# Side-chain recognition between a minibinder and a DUF3791 protein

The target is a bacterial protein containing a DUF3791 domain, and the sequence shown may be just one domain of it. The binding site is largely helical, with nonpolar side chains interspersed among charged ones.

Target sequence: MTNEMKFFLFLIERYAAAKDRLTGDVLREWDERGVTQRIFNNYETYHQERLENAFEDIDSLLTTGRHAW

Starting minibinder, 94 residues: DIKELLKRALEELEAGNPEAAIEILKELIEKLKELIKDPAKREAFEKLMDKILEKAVKETDPKNKMFLLVKAFLYAASYLEIYGGFDVRELFKQ

Modelled complex:
């Protein structure tokens, strides 16, 4: 498993925990909104950021379709 | 045991063995279907998992294949959490 995939697993689990949601429910929402691949592909940015900053960007993608930055 | 199958699937993904993970996930899906009593929910689960695994089997790029299998794994873990009383967080505390 690559570092990108390990980070993706960590990211979605921490995001789900921060939102008090089940990880599977988060994954369904990301897939329904069509952002899962974009979040995975944004590894270079997200793994260097504070998790709270990454979560803010994910929330922006979900609500507006655009990065918070 | 369904929980053990899920753990073995994760181990194969971590080891970079997508074909082994696919076989374990197929077995896991069949067992999870038995836990889902509502026919509509069982069919939705089956369609979701079959679609992801079919794409993963056909995928030629190793990175995309592994990503598809990671998604399949997460969905299977979620359904086990809902219908089998499994805590997905246990997978990440190893």
């Amino acid at each position: 498993m690559t570092n990108e995939m390990k980070f993706f697993l960590f990211l979605i689990e921490r995001y789900a925990a921060a939102k008090d949601r089940l990880t599977g429910d988060v994954l369904r929402e990301w897939d329904e909104r069509g952002v899962t691949q974009r979040i995975f592909n944004n590894y270079e940015t997200y793994h260097q950021e504070r998790l709270e900053n990454a979560f803010e960007d994910i929330d922006s993608l979900l609500t507006t379709g655009r990065h918070a930055w | 045991d369904i929980k053990e199958l899920l753990k073995r699937a994760l181990e194969e993904l971590e080891a970079g063995n997508p074909e082994a993970a696919i076989e374990i996930l197929k077995e896991l899906i069949e067992k999870l279907k038995e836990l889902i009593k509502d026919p509509a929910k069982r069919e939705a689960f089956e369609k979701l998992m079959d679609k992801i695994l079919e794409k993963a089997v056909k995928e030629t790029d190793p990175k995309n294949k592994m990503f598809l299998l990671v998604k399949a794994f997460l969905y299977a873990a979620s359904y086990l959490e809902i219908y089998g009383g499994f805590d997905v967080r246990e997978l990440f505390k190893q």

All structures and changes in binding described here are computed, and none has been confirmed by measurement.

The starting binder lays its fourth helix along the target, from Phe40 at one end of the site to Leu22 at the other. Its first helix makes backbone hydrogen bonds with target Met1, and its fifth reaches target Leu9 and Glu13. Each mutant is compared with the parent sequence, meaning the best design up to that point.

## 1. Phenylalanine 67 to tryptophan

Changing phenylalanine 67 to tryptophan has this predicted consequence for complex formation: no real difference. In helix 4, binder Phe67 lies against target Phe8, Thr36, Gln37 and Phe40. Tryptophan keeps these neighbours, now hydrogen-bonding to Gln37, and also reaches target Met5. Elsewhere, binder Ile82 meets target Leu22, while binder Lys63 leaves target Phe40. This partly aromatic patch appears to accept either ring, and the parent sequence stands.

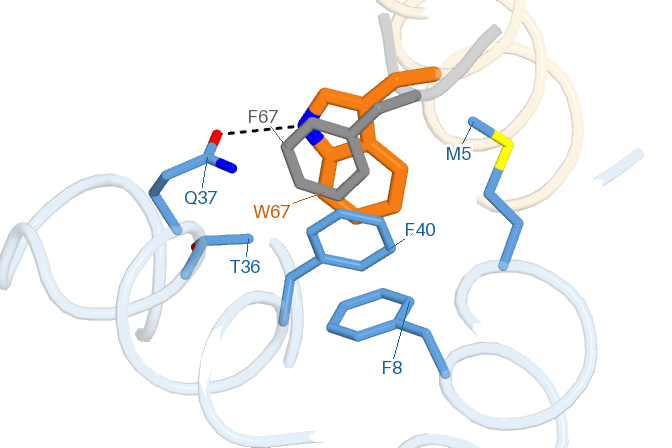
Phenylalanine 67 to tryptophan beside target Met5, Phe8, Thr36, Gln37 and Phe40, with the old side chain gray, the new one orange and target residues blue. Here and below, any dashes link polar atoms that lie close in one sampled model; the description keeps to bonds found in a majority of the models.

## 2. Aspartate 50 to isoleucine and leucine 74 to valine

In silico, the mutant combining aspartate 50 to isoleucine with leucine 74 to valine improves greatly in affinity, and it becomes the parent sequence. Position 50, in helix 3, has no lasting target contact in either form. In helix 4, Leu74 touches target Leu9 and Leu27, whereas Val74 touches Thr23 and Leu27.

Along the same helix, binder Met66, Phe67 and Lys71 gain target Met1, Met5 and Leu27 respectively, although Phe67 loses Gln37. The shorter valine may let the helix settle more closely, and isoleucine may stabilize the binder's fold. Because the mutations come together, neither can be given the credit.

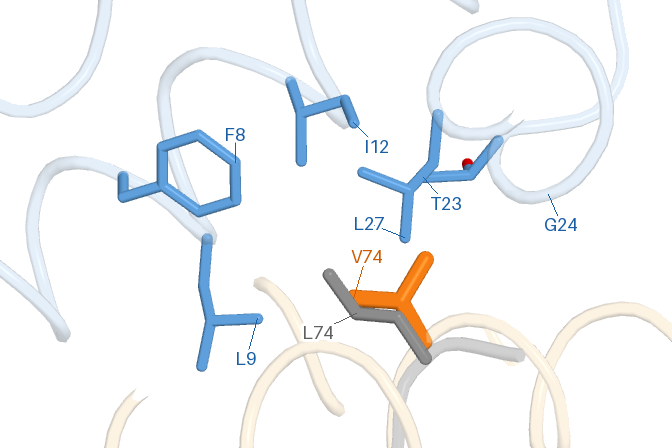
Leucine 74 to valine among target Phe8, Leu9, Ile12, Thr23, Gly24 and Leu27.

## 3. Leucine 10 to glutamate

After mutation of leucine 10 to glutamate, the binder is expected to lose affinity relative to the parent sequence, which is retained. Binder Leu10, in helix 1, only grazes target Met1 and Leu9, and glutamate grazes Met1 alone. Binder Met66, Phe67 and Gln94 also lose their respective contacts with target Met1, Met5 and Lys6. The leucine may support the surrounding interface in a way that a polar side chain cannot.

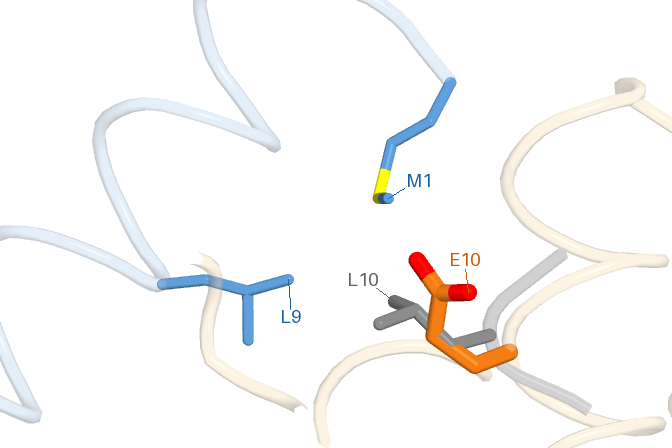
Leucine 10 to glutamate near target Met1 and Leu9.

## 4. Leucine 10 to glutamine

For leucine 10 to glutamine, the computed effect on complex formation is a loss, and the mutant is set aside. Glutamine makes no persistent target contact. Binder Phe67 regains target Gln37, but the contacts of Met66, Phe67 and Gln94 that disappear with glutamate disappear here too. Since glutamine is neutral, the shared cause is more likely the loss of a hydrophobic side chain than the arrival of a charge.

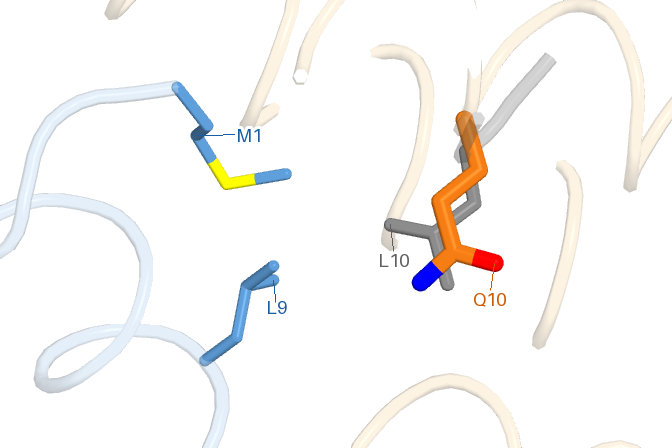
Leucine 10 to glutamine near target Met1 and Leu9.

## 5. Lysine 93 to leucine

The modelled affinity of the lysine 93 to leucine mutant rises above that of the parent sequence, and the mutation is carried forward. Binder Lys93, in helix 5, has no regular partner on the target. Leucine rests against target Phe10, and nearby binder Arg89 comes into contact with target Glu13. An aliphatic side chain is well suited to covering an aromatic ring, so the gain plausibly comes from extending the hydrophobic interface.

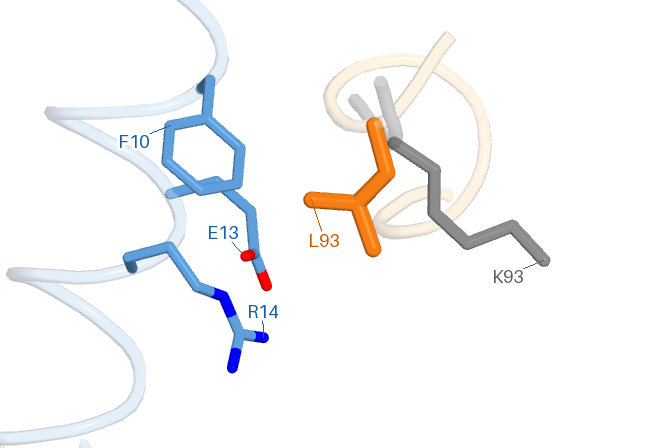
Lysine 93 to leucine beside target Phe10, Glu13 and Arg14.

## 6. Arginine 89 to serine

With arginine 89 changed to serine, the binder is predicted to match the parent sequence in affinity, so arginine stays. Both side chains touch target Glu13 from helix 5. Although arginine is opposite in charge to glutamate, a small neutral residue serves about as well, suggesting that the charge contributes little in this parent.

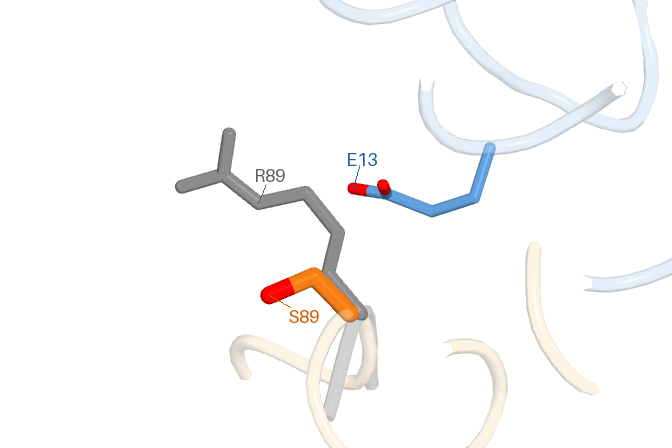
Arginine 89 to serine beside target Glu13.

## 7. Leucine 48 to tyrosine and phenylalanine 73 to arginine

Pairing leucine 48 to tyrosine with phenylalanine 73 to arginine brings a large predicted loss in complex formation, and neither is kept. Position 48, in helix 3, only brushes target Arg28 before and after. In helix 4, binder Phe73 lies against target Leu9, a contact that arginine does not maintain. Binder Met66 also loses target Met1, and binder Phe67 and Val70 lose target Met5.

Placing a charge beside a nonpolar patch is the more obvious suspect, because charged groups are costly to remove from water. The double mutant cannot, however, exclude a role for the tyrosine.

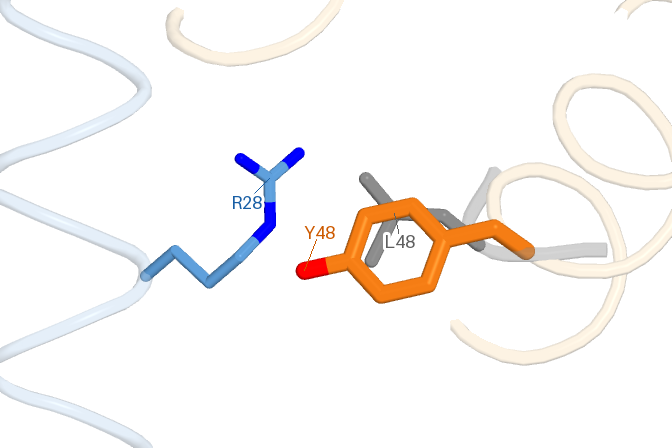
Leucine 48 to tyrosine near target Arg28.

## 8. Lysine 63 to arginine

In silico, the lysine 63 to arginine mutant is on a par with the parent sequence in affinity and does not replace it. From helix 4, either side chain leans against target Phe40. Both are long and positively charged, and the broader tip of arginine finds no additional partner.

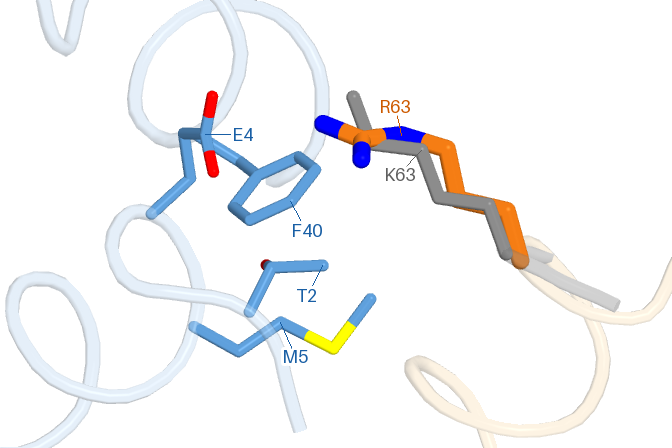
Lysine 63 to arginine near target Thr2, Glu4, Met5 and Phe40.

## 9. Phenylalanine 92 to valine

After mutation of phenylalanine 92 to valine, the binder is expected to hold the target less tightly, and the parent sequence remains. The ring of binder Phe92, in helix 5, spans target Leu9, Ile12, Glu13 and Thr23. Valine reaches only Leu9, and binder Phe73 loses its own contact with that residue. Valine is hydrophobic but seems too small to cover this surface or to support its neighbour.

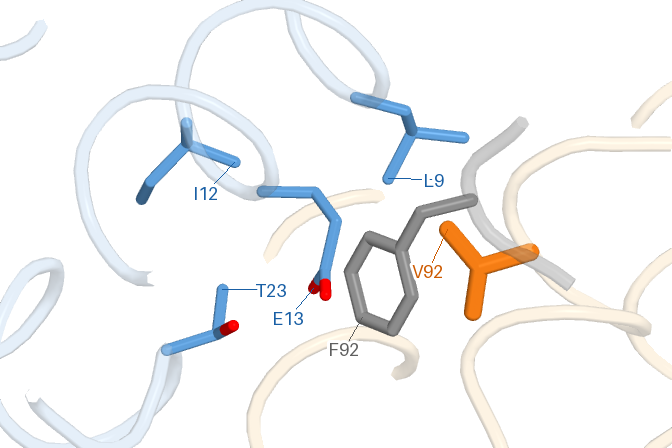
Phenylalanine 92 to valine among target Leu9, Ile12, Glu13 and Thr23.

## 10. Tyrosine 75 to aspartate

The computed consequence of tyrosine 75 to aspartate is weaker complex formation, so tyrosine is retained. Binder Tyr75, in helix 4, lies across target Gly24, Leu27 and Arg28 and hydrogen-bonds to Asp31. Aspartate exchanges all of this for a salt bridge with Arg28. The ion pair apparently cannot repay the lost ring surface and hydrogen bond, and the new carboxylate may also be repelled by Asp31.

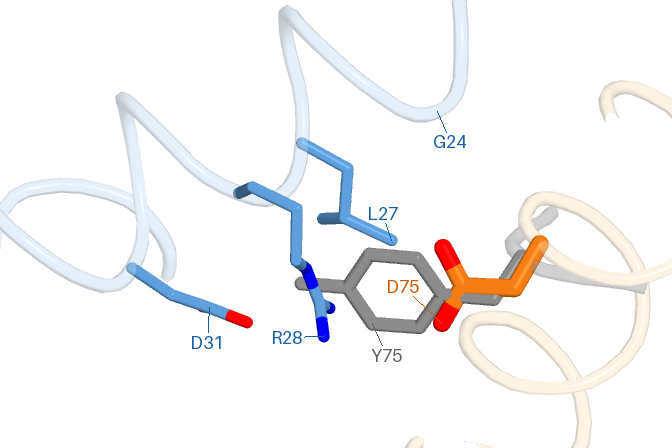
Tyrosine 75 to aspartate beside target Gly24, Leu27, Arg28 and Asp31.

## 11. Valine 88 to threonine

The valine 88 to threonine mutant is about level with the parent sequence in modelled affinity and is not adopted. This binder loop position has no sustained target contact with either residue. Threonine preserves the branched shape of valine, and its hydroxyl seems to be tolerated.

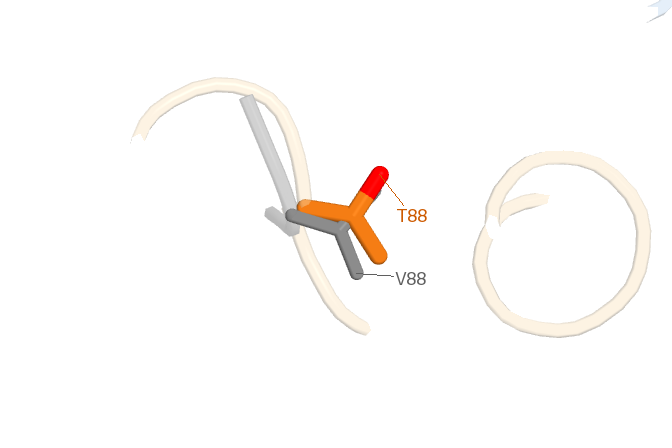
Valine 88 to threonine, with no target residue close enough to be drawn.

## 12. Phenylalanine 92 to leucine

With phenylalanine 92 changed to leucine, the binder is predicted to lose affinity, and the parent sequence is unchanged. Leucine keeps target Glu13 but gives up Leu9, Ile12 and Thr23, and binder Phe73 again parts from Leu9. Valine and leucine each preserve a different fragment of the ring's footprint, which suggests that breadth matters here as well as hydrophobicity.

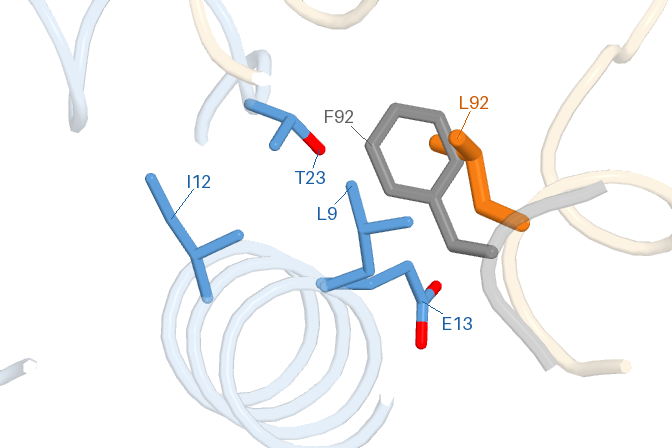
Phenylalanine 92 to leucine among target Leu9, Ile12, Glu13 and Thr23.

## 13. Lysine 63 to glutamate

Changing lysine 63 to glutamate makes no appreciable difference to predicted complex formation, and lysine stays. Glutamate leaves target Phe40 and only skims Thr2 and Met5, while binder Leu93 gains target Glu13. With lysine, arginine and glutamate all performing alike, the sign of the charge at this end of helix 4 appears unimportant.

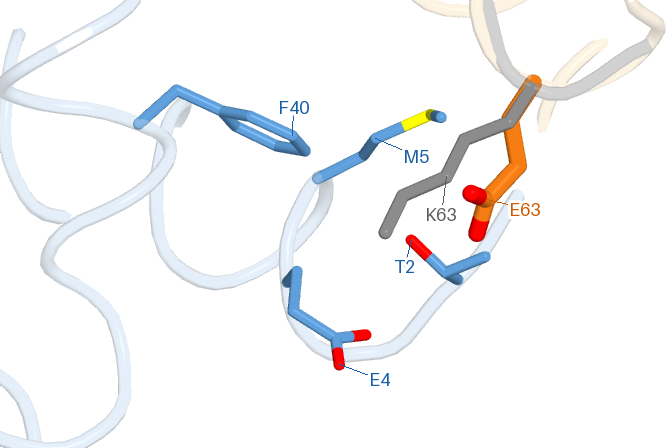
Lysine 63 to glutamate near target Thr2, Glu4, Met5 and Phe40.

## 14. Phenylalanine 92 to serine

In silico, the affinity of the phenylalanine 92 to serine mutant falls far below that of the parent sequence, which is kept. Serine holds none of the ring's target contacts. Binder Phe73 loses target Leu9, and binder Arg89 loses target Glu13. Small and polar, serine fares worse than valine or leucine, consistent with a position that needs a large nonpolar surface.

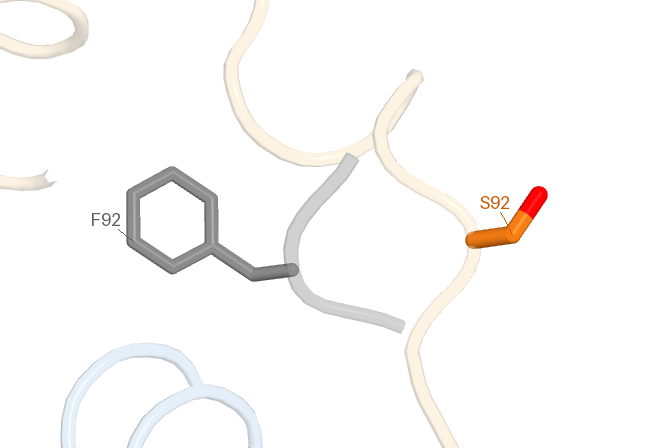
Phenylalanine 92 to serine, with the old binder laid onto the new pose and no target residue close enough to be drawn.

## 15. Leucine 80 to isoleucine

After mutation of leucine 80 to isoleucine, the binder is expected to gain affinity, and this mutant becomes the parent sequence. Neither side chain at this helix 4 position engages the target consistently. The new contacts arise elsewhere: binder Ser78 hydrogen-bonds to target Thr23, binder Arg89 also reaches Thr23, and binder Leu93 meets target Glu13. Moving the side-chain branch closer to the backbone may adjust how helices 4 and 5 are presented, though the contacts do not establish a mechanism.

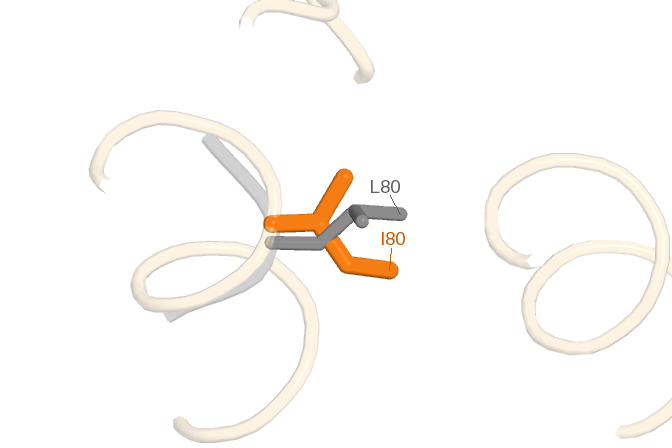
Leucine 80 to isoleucine, with no target residue close enough to be drawn.

## 16. Leucine 48 to aspartate

For leucine 48 to aspartate, the modelled result is essentially unchanged complex formation, and leucine is retained. Binder Asp48 turns a glancing contact with target Arg28 into a salt bridge. At the edge of an interface, water competes for both charges, which may explain why the pair adds so little.

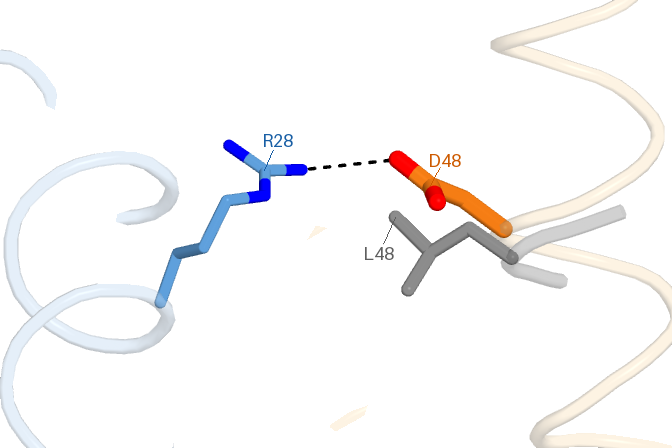
Leucine 48 to aspartate beside target Arg28.

## 17. Alanine 15 to lysine and leucine 25 to glutamine

The mutant carrying alanine 15 to lysine and leucine 25 to glutamine is comparable to the parent sequence in computed affinity, and neither mutation is carried forward. These positions, in binder helices 1 and 2, make no enduring target contact before or after. The more polar pair seems to be accommodated without disturbing the interface.

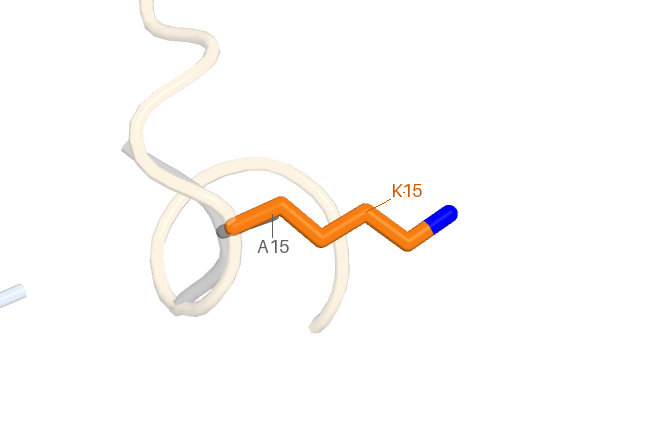
Alanine 15 to lysine, with no target residue close enough to be drawn.

## 18. Lysine 71 to glutamine

With lysine 71 changed to glutamine, the binder is predicted to show similar affinity, so the parent sequence stands. Binder Lys71, in helix 4, lies against target Leu27 and forms a salt bridge with Asp31. Glutamine keeps the Leu27 contact but loses the bridge, while binder Lys63 pairs with target Glu4. Either the original bridge is worth little or the new one compensates.

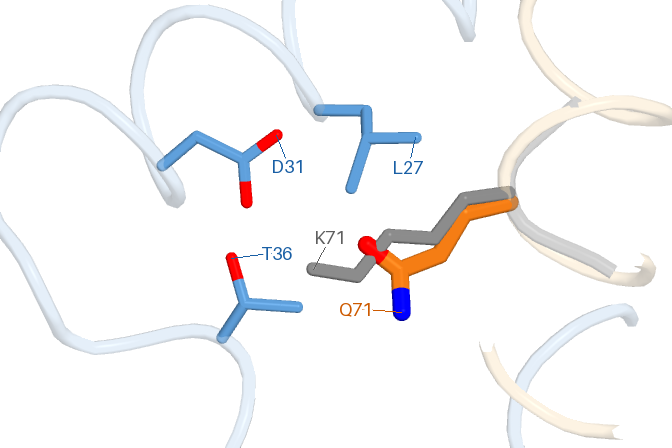
Lysine 71 to glutamine beside target Leu27, Asp31 and Thr36.

## The resulting design

The best design is mutant 15, which combines aspartate 50 to isoleucine, leucine 74 to valine, lysine 93 to leucine and leucine 80 to isoleucine. Its predicted binding is far better than that of the starting design, and its interface is modelled with confidence.

Final sequence: DIKELLKRALEELEAGNPEAAIEILKELIEKLKELIKDPAKREAFEKLMIKILEKAVKETDPKNKMFLLVKAFVYAASYIEIYGGFDVRELFLQ

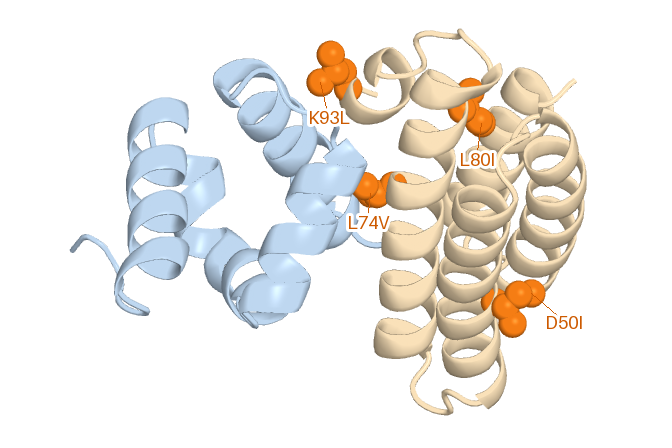
The whole final complex, with the target pale blue, the binder pale orange and the side chains that differ from the start shown as orange spheres.

## What the target asks of a binder

The predictions favor broad hydrophobic coverage from helices 4 and 5. Binder position 92 prefers a large ring spanning target Leu9, Ile12, Glu13 and Thr23, and position 75 suits a tyrosine that covers Leu27 and hydrogen-bonds to Asp31. Position 67 takes phenylalanine or tryptophan against target Phe8 and Phe40, while leucine at 93 covers target Phe10. Binder Met66, Val70 and Phe73 complete the nonpolar face over target Met1, Met5 and Leu9.

Residues with little or no target contact also count. The models favor leucine at binder position 10, isoleucine at 80, and Ile50 together with Val74, a pair tested only jointly. Charge is largely negotiable at binder positions 48, 63, 71 and 89.

The changes predicted to be worth avoiding are a smaller side chain at 92, a polar one at 10, the combination of Tyr48 with Arg73, and trading the ring at 75 for a salt bridge.